The target is the Peptidase propeptide and YPEB domain-containing protein from Thorsellia.

Target sequence: MKTQFFPMLLVASLSILLPNTEVFAKKSEQEMVRDAVRRGEILPLKQILELVNAEFDGDIIEIELDEDDDEWVYEIKVLTPQNRILEIEIDARKGRILDVDHK

Starting nanobody, numbered sequentially along the chain: QVQLQESGGGLVQAGGSLRLSCAASGRTDNIKSMGWFRQAPGTEREFVAAIILNFDYPYYADSVKGRFTISIDKAKNTVYLQMNSLKPEDTAVYYCAAYERDPSGEESVYWGQGTQVTVSS

Modelled complex:
């Protein structure tokens, strides 16, 4: 007579109460920025661009906002008078320049 | 390739208005910004205005702020420059420009042929 003991491994699969991260369909980057500013998560875009204009010589030609792990980073490209492109990464919350890449 | 066609230049009295248009055609899916530069005889080409497409964010030279307005019709891939309160100093050839970055990361700037704006006293 064999006795088989199955460990009752009842892992309650804790369908854990993670907050639902709803994907916002149709939200533009402009709306994402506005919402994040309203929540106090990032600085207004105008303030970020004033920093770029103060620190770098040239014209802004591209702006992207990335969100990763609740970190917001602006990626901004500036066309310099020497016809070079600078890529600038800025911490959107504090307005701190994180990286400058010369192309 | 992107092709740019300007229109709307001409002769206008000081204090008057003009509206320039720049239609983009070809492979326009990767255009990130469009704008206007100008050049008067004997001077360097200077920046006038641009618009960052994904933010609808306009950006102006100090000399035209409050007088010029840039806008875009994305469905037509056409950028407009509304020029009000024109001065003789605004007389120049106005060039449309477009900045493109394709999915491979290749960057290009395209220029139109220019349109003459003449502001008489």
């Amino acid at each position: 007579m064999k006795t088989q003991f199955f460990p009752m491994l009842l892992v309650a699969s804790l369908s854990i109460l993670l907050p639902n991260t709803e994907v916002f369909a149709k939200k533009s980057e402009q709306e994402m920025v506005r919402d994040a500013v309203r929540r106090g998560e990032i600085l207004p875009l105008k303030q970020i661009l004033e920093l770029v204009n103060a620190e770098f010589d040239g014209d802004i030609i591209e702006i992207e906002l990335d969100e990763d792990d609740d970190e917001w980073v602006y990626e901004i490209k500036v066309l310099t008078p020497q016809n070079r492109i600078l890529e600038i990464e800025i911490d959107a919350r504090k307005g701190r320049i994180l990286d400058v890449d010369h192309k | 390739q992107v092709q740019l066609q300007e229109s709307g230049g001409g002769l206008v009295q000081a204090g008057g208005s003009l509206r320039l248009s720049c239609a983009a055609s070809g492979r326009t899916d990767n255009i990130k910004s469009m704008g206007w530069f100008r050049q008067a005889p004997g001077t360097e080409r200077e920046f006038v205005a641009a618009i960052i497409l994904n933010f609808d964010y306009p950006y102006y030279a100090d000399s035209v702020k409050g007088r010029f307005t840039i806008s875009i019709d994305k469905a037509k891939n056409t950028v407009y420059l509304q020029m009000n309160s024109l001065k003789p100093e605004d007389t120049a050839v106005y060039y449309c420009a477009a900045y493109e970055r394709d999915p491979s990361g290749e960057e290009s700037v395209y220029w139109g042929q220019g349109t003459q704006v003449t502001v008489s006293s």

All structures and binding effects here are computed, and experiments might show something different.

## Candidate 1: Y99F

The starting nanobody is the first reference, the best design so far against which a candidate is compared. Y99F removes the hydroxyl from a CDR3 tyrosine that rests against target I61 and E62 and hydrogen bonds to E62. The result is a predicted loss. The model cannot place the mutant reliably, but the hydroxyl probably helps to seat the ring in this version of the interface.

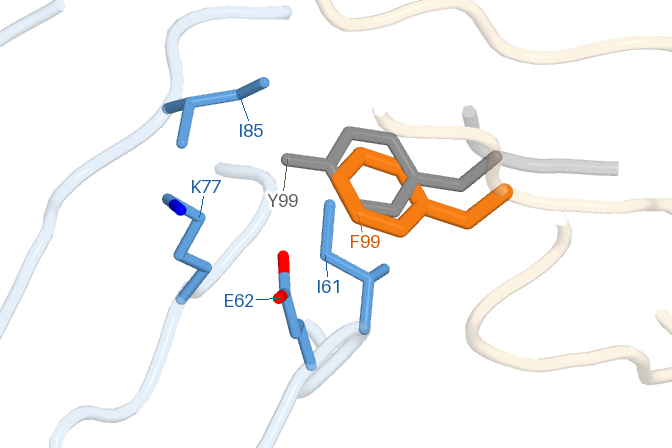
Y99F near target I61, E62, K77 and I85, with the old side chain in gray, the new one in orange and target residues in blue. In every panel, a dashed line is a polar contact in that particular model; some don't hold up in repeat predictions, and the text doesn't count them.

## Candidate 2: K32Q and S33Y

In CDR1, K32Q neutralizes a lysine that touches target E62, while S33Y enlarges a serine that hydrogen bonds to the backbone of target I61. The predicted effect is negative, and the binding geometry becomes uncertain. Tyrosine may crowd the target strand, or the positive charge may be missed; the pair does not separate these causes.

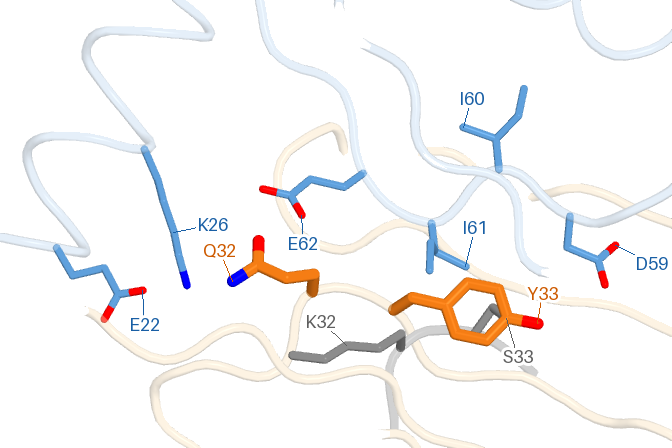
K32Q and S33Y with target D59, I60, I61 and E62.

## Candidate 3: I52Y

Binder I52, in CDR2, lies against the target strand residues I60, I61 and I63. I52Y puts an aromatic ring there and gives a large predicted gain. Tyrosine keeps these contacts and adds a hydrogen bond to the I60 backbone. Elsewhere, binder F37 now meets target D59, and binder Y59 reaches target L49. The broad ring likely covers the hydrophobic patch more fully than isoleucine does. This candidate becomes the reference.

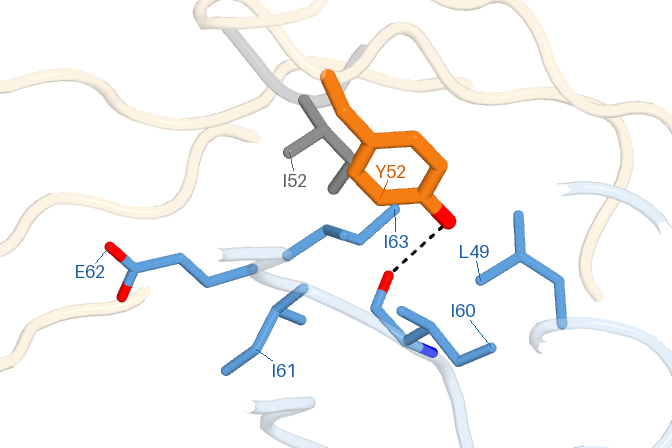
I52Y beside target L49, I60, I61, E62 and I63.

## Candidate 4: Y99I

Y99I substitutes a branched aliphatic side chain for the tyrosine that contacts target I61 and hydrogen bonds to E62. A large predicted loss follows, with no dependable model of the complex. Isoleucine has neither the ring nor the hydroxyl, and plausibly cannot span the same stretch of strand.

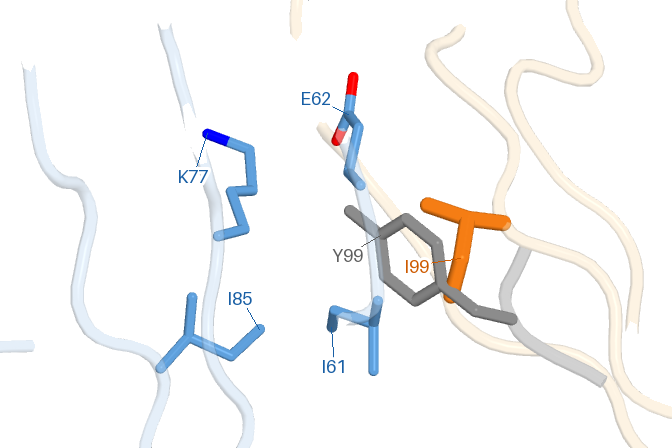
Y99I with target I61, E62, K77 and I85.

## Candidate 5: D56E

Binder D56 in CDR2 only grazes Q30 on a target helix. D56E lengthens the side chain while keeping its charge, and the predicted effect is neutral. Glutamate lies more fully against Q30, but this contact appears to be worth little. The reference keeps D56.

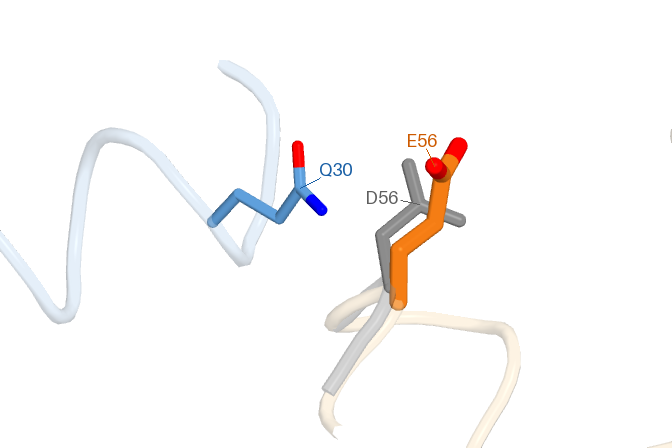
D56E next to target Q30.

## Candidate 6: Y52F and Y57F

Y52F removes the hydroxyl from the tyrosine bonded to the target I60 backbone, and Y57F does the same to a CDR2 tyrosine lying on the target helix residues L45 and L49. Predicted binding is essentially unchanged. Both rings keep their hydrophobic partners, and F52 touches target E62 while giving up the hydrogen bond. This suggests that the ring provides most of the benefit at position 52. Both tyrosines stay in the reference.

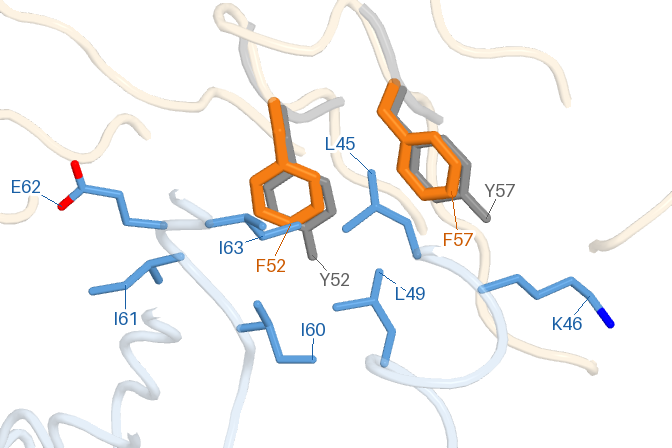
Y52F and Y57F with target L45, L49 and I60 through I63.

## Candidate 7: Y52R

Y52R puts a flexible, charged side chain in place of the ring covering target I60, I61 and I63. The predicted effect is strongly negative, and the binder's placement is unresolved. Although the target has acidic residues nearby, this patch is hydrophobic, and burying a charge against it is probably costly.

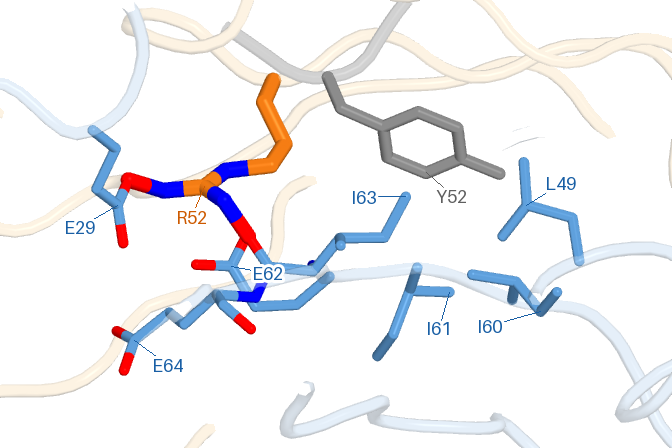
Y52R among target E29, I60, I61, E62, I63 and E64.

## Candidate 8: Y59I

Binder Y59 in CDR2 leans on target L49 and hydrogen bonds to N53 on the same helix. Y59I produces a large predicted loss. No trustworthy complex emerges, but hydrophobicity alone seems insufficient here: a short, branched side chain may fail to reach the helix.

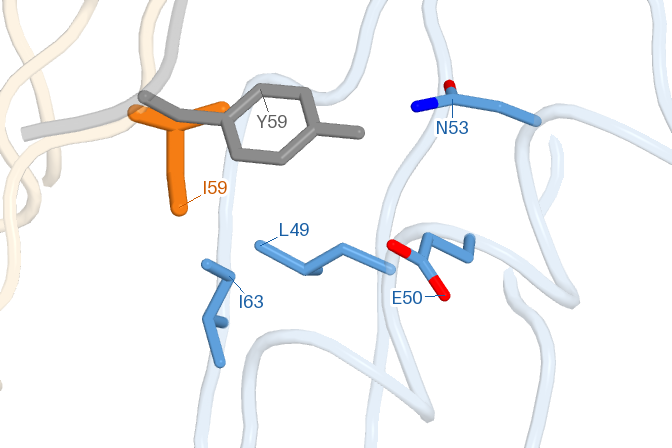
Y59I with target L49, E50, N53 and I63.

## Candidate 9: Y52V and Y57L

Y52V shrinks the residue on the target's isoleucine patch, and Y57L replaces the ring against target L45 and L49. Together they cause a large predicted loss. V52 still touches the isoleucines but lacks the backbone hydrogen bond, and L57 reaches only L49. Binder F37 and Y59 also lose hold of target D59 and L49, respectively. Smaller side chains likely cover the surface less well, though each mutation's share is unknown.

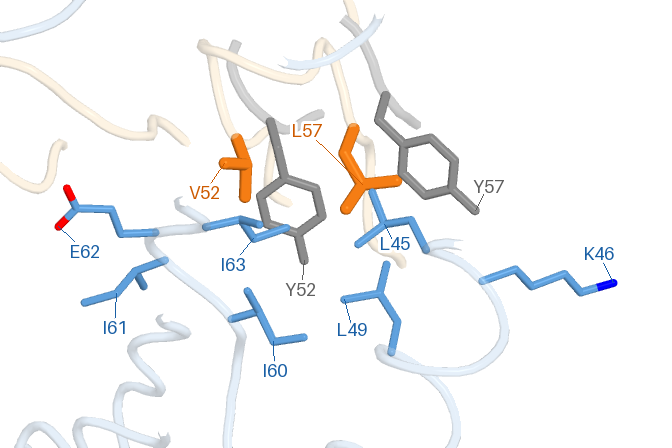
Y52V and Y57L near target L45, L49, I60, I61 and I63.

## Candidate 10: Y99M and R101Y

In CDR3, Y99M replaces the ring on target I61 and E62. R101Y removes an arginine that forms salt bridges with target E62 and E64 while sitting near the like charge of K77. The predicted effect is strongly negative, and the model settles on no reliable arrangement. Losing the ring at 99, the charge pairing at 101, or both could be responsible.

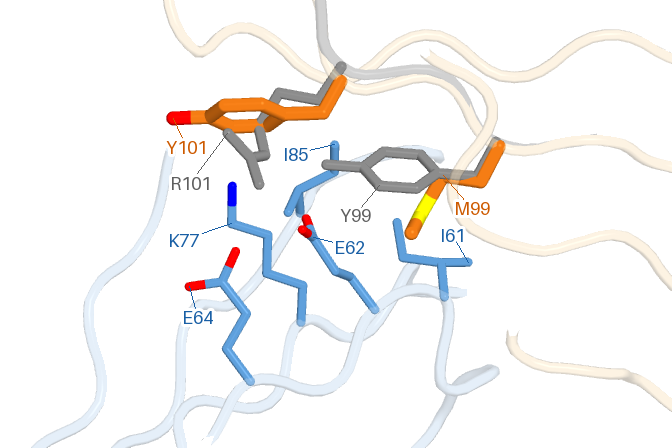
Y99M and R101Y laid onto the reference pose, with target I61, E62, E64 and K77.

## Candidate 11: D56G and Y99P

D56G deletes the side chain that skims target Q30, and Y99P replaces the tyrosine on target I61 and E62. The predicted loss is large. Proline still touches both residues, but binder R101 loses its salt bridges to target E62 and E64. New contacts, including those of binder R45 with target L79 and N83, do not compensate. Proline may distort CDR3, although a contribution from the glycine cannot be excluded.

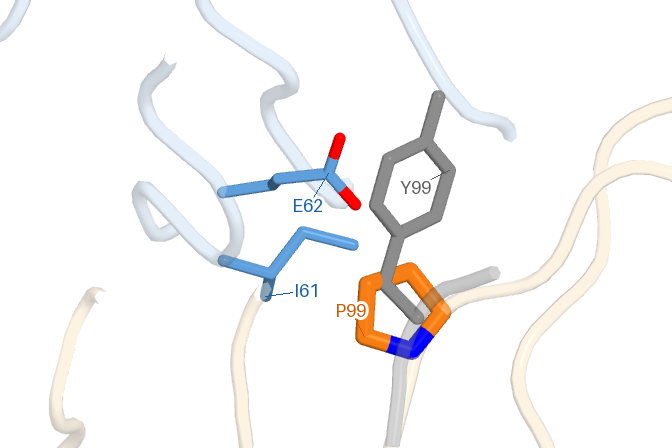
Y99P at target I61 and E62, with the reference binder laid onto the new pose.

## Candidate 12: Y59W and V109F

Y59W enlarges the ring that meets target L49 and N53, while V109F enlarges a CDR3 valine that scarcely reaches target L79. The predicted effect is strongly positive. W59 lies against target L49 and E50, and F109 settles among target I61, L79 and I85. Binder Y57 gains a hydrogen bond to the target K46 backbone, while those from position 59 to target N53 and from Y99 to target E62 disappear.

Fuller hydrophobic coverage of the helix and strands probably outweighs the lost polar contacts, but neither mutation can be credited alone. Both enter the reference, alongside I52Y.

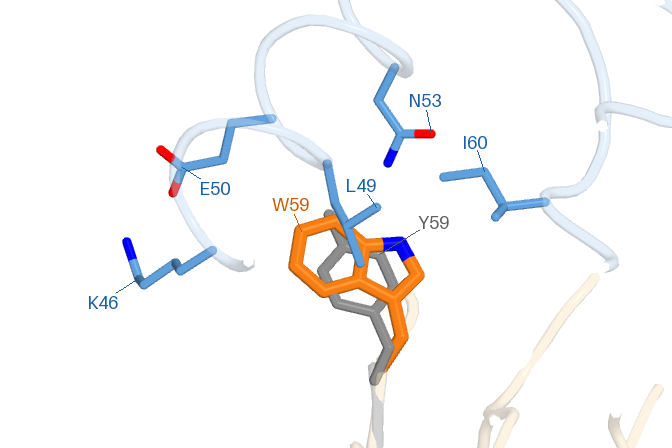
Y59W with target K46, L49, E50, N53 and I60.

## Candidate 13: W59V

W59V exchanges the tryptophan on target L49 and E50 for a small, branched residue. This brings a large predicted loss. Valine makes only marginal contact with L49, and binder N54 fits less closely against target E29. As with isoleucine earlier, the side chain appears too short to bridge the gap to the helix.

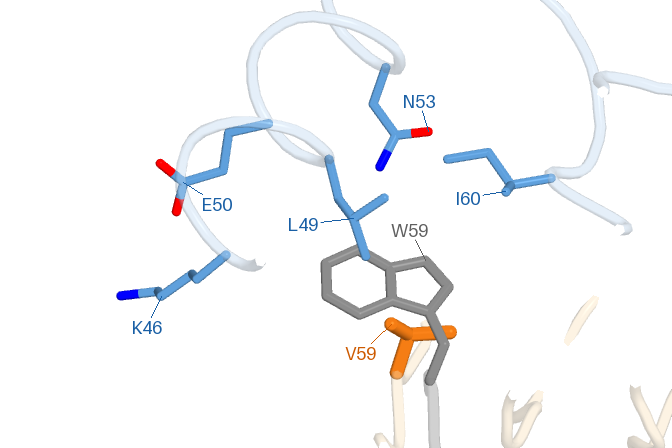
W59V beside target K46, L49, E50 and N53.

## Candidate 14: Y52I and W59Y

Y52I and W59Y restore the starting residues in place of the rings on the target's isoleucine patch and on target L49 and E50. The outcome is a large predicted loss. I52 touches the patch without the backbone hydrogen bond, Y59 meets target I60 instead of the helix, and binder Y57 loses its bond to target K46. Candidate 3 suggests that position 52 explains at least part of the drop, so the cost of W59Y remains unclear.

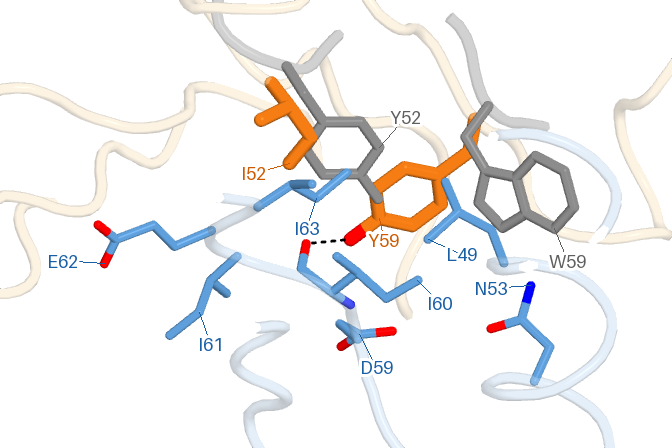
Y52I and W59Y with target L49, N53, I60, I61 and I63.

## Candidate 15: W59F

W59F puts a single ring where the fused rings of tryptophan meet target L49 and E50. The predicted effect is negative. F59 contacts target L49 and N53, and binder F109 loses contact with target I85. The penalty is milder than with valine, consistent with a site that rewards a broad aromatic surface.

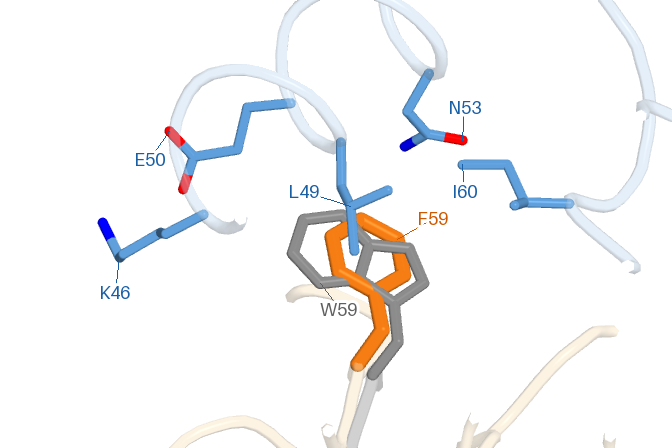
W59F near target K46, L49, E50 and N53.

## Candidate 16: S33E

Binder S33 hydrogen bonds to the backbone of target I61. Making it longer and acidic with S33E leads to a large predicted loss, and the complex cannot be modelled with confidence. Glutamate probably fits poorly so close to the strand, and target E62 may repel it.

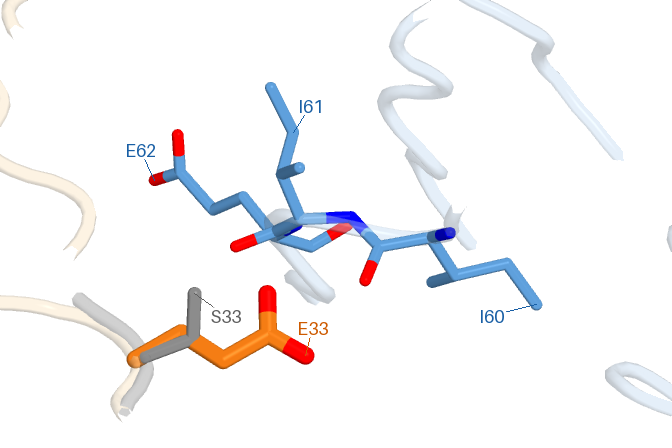
S33E laid onto the reference pose, with target I60, I61 and E62.

## Candidate 17: N54F and D56R

N54F replaces a CDR2 asparagine that hydrogen bonds to target E29 and to the backbones of Q30 and I63. D56R reverses the charge of a residue that now rests on target Q30. The pair gives a predicted loss, and the binder shifts. F54 touches target E64 and keeps a backbone bond to Q30, but the bonds to E29 and I63 are gone, and R56 finds no steady partner. The missing hydrogen bonds are a plausible cause, though neither mutation is tested alone.

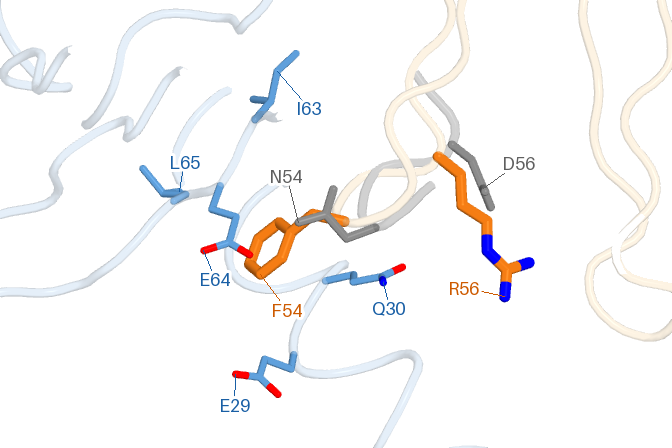
N54F and D56R with target E29, Q30, I63 and E64.

## Candidate 18: F55S and Y99V

F55S removes a CDR2 ring that touches target E29, V33, L45, I63 and E64, and Y99V removes the ring on target I61 and E62. The predicted effect is strongly negative, leaving the binding mode uncertain. Given the result for Y99I, valine at 99 could be enough to explain this, so little can be concluded about position 55.

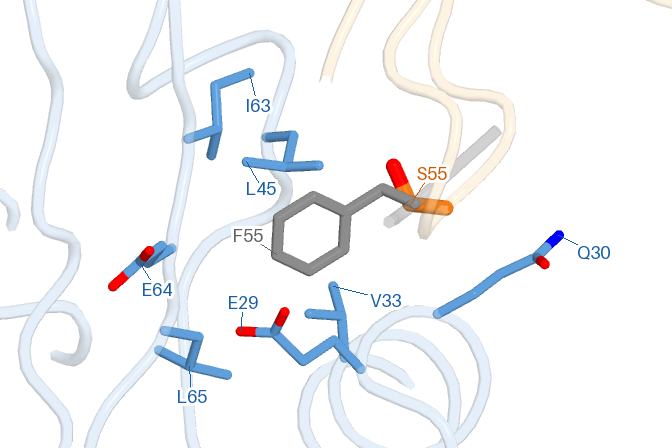
F55S laid onto the reference pose, with target E29, V33, L45, I63 and E64.

## Candidate 19: F55L

F55L puts a smaller hydrophobic residue in place of the ring among target E29, V33, L45, I63 and E64. The result is a predicted gain. Leucine retains the E29 and I63 contacts, and its backbone hydrogen bonds to target Q30, while binder W59 loses contact with target E50. The reduced packing does not readily explain the gain; leucine may let the loop sit more comfortably between helix and strand. The mutation joins the reference.

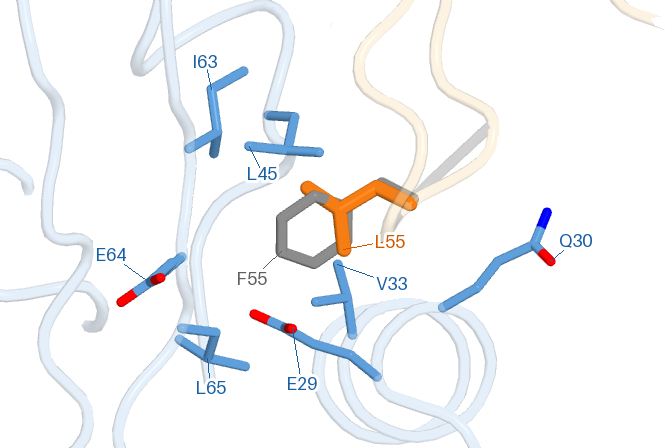
F55L among target E29, Q30, V33, L45, I63 and E64.

## The final design

Candidate 19 is the best design overall. It carries I52Y, F55L, Y59W and V109F, and shows a large predicted gain over the start, with a confidently modelled interface.

Final sequence: QVQLQESGGGLVQAGGSLRLSCAASGRTDNIKSMGWFRQAPGTEREFVAAIYLNLDYPWYADSVKGRFTISIDKAKNTVYLQMNSLKPEDTAVYYCAAYERDPSGEESFYWGQGTQVTVSS

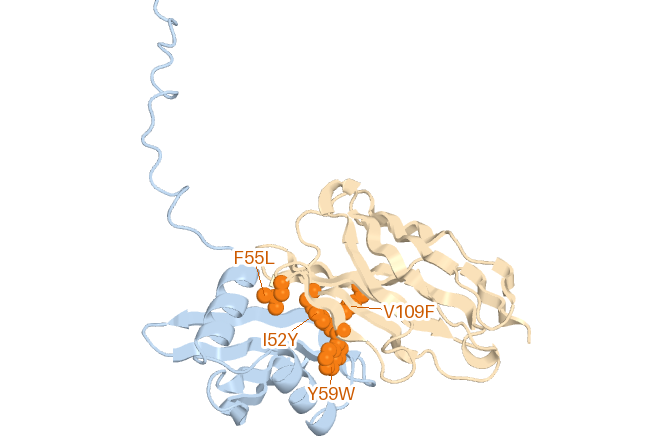
The whole final complex, with the target in pale blue, the binder in pale orange and side chains that differ from the start as orange spheres.

## What this target wants from a binder

The predictions favor aromatic side chains over the target's hydrophobic surfaces. Binder position 52 suits tyrosine or phenylalanine against target I60, I61 and I63. Position 59 suits tryptophan against the target helix at L49, with another ring beside it at 57. Binder F109 covers target I61, L79 and I85, although its benefit is seen only together with Y59W. Tyrosine is preferred over every alternative tried at 99. Bigger is not always better, since leucine is favored over phenylalanine at 55.

Around this core, the favored designs keep compact hydrogen-bonding residues, S33 and N54, against the backbone of the target strand. They also keep complementary charges: binder R101 pairs with target E62 and E64, and binder E107, never mutated here, pairs with target K77 and K103.

The predictions argue against short aliphatic residues at binder positions 52, 59 and 99, arginine on the isoleucine patch, and glutamate at 33. Bulky rings at 33 and 54 also look unfavorable, though that evidence comes only from paired mutations.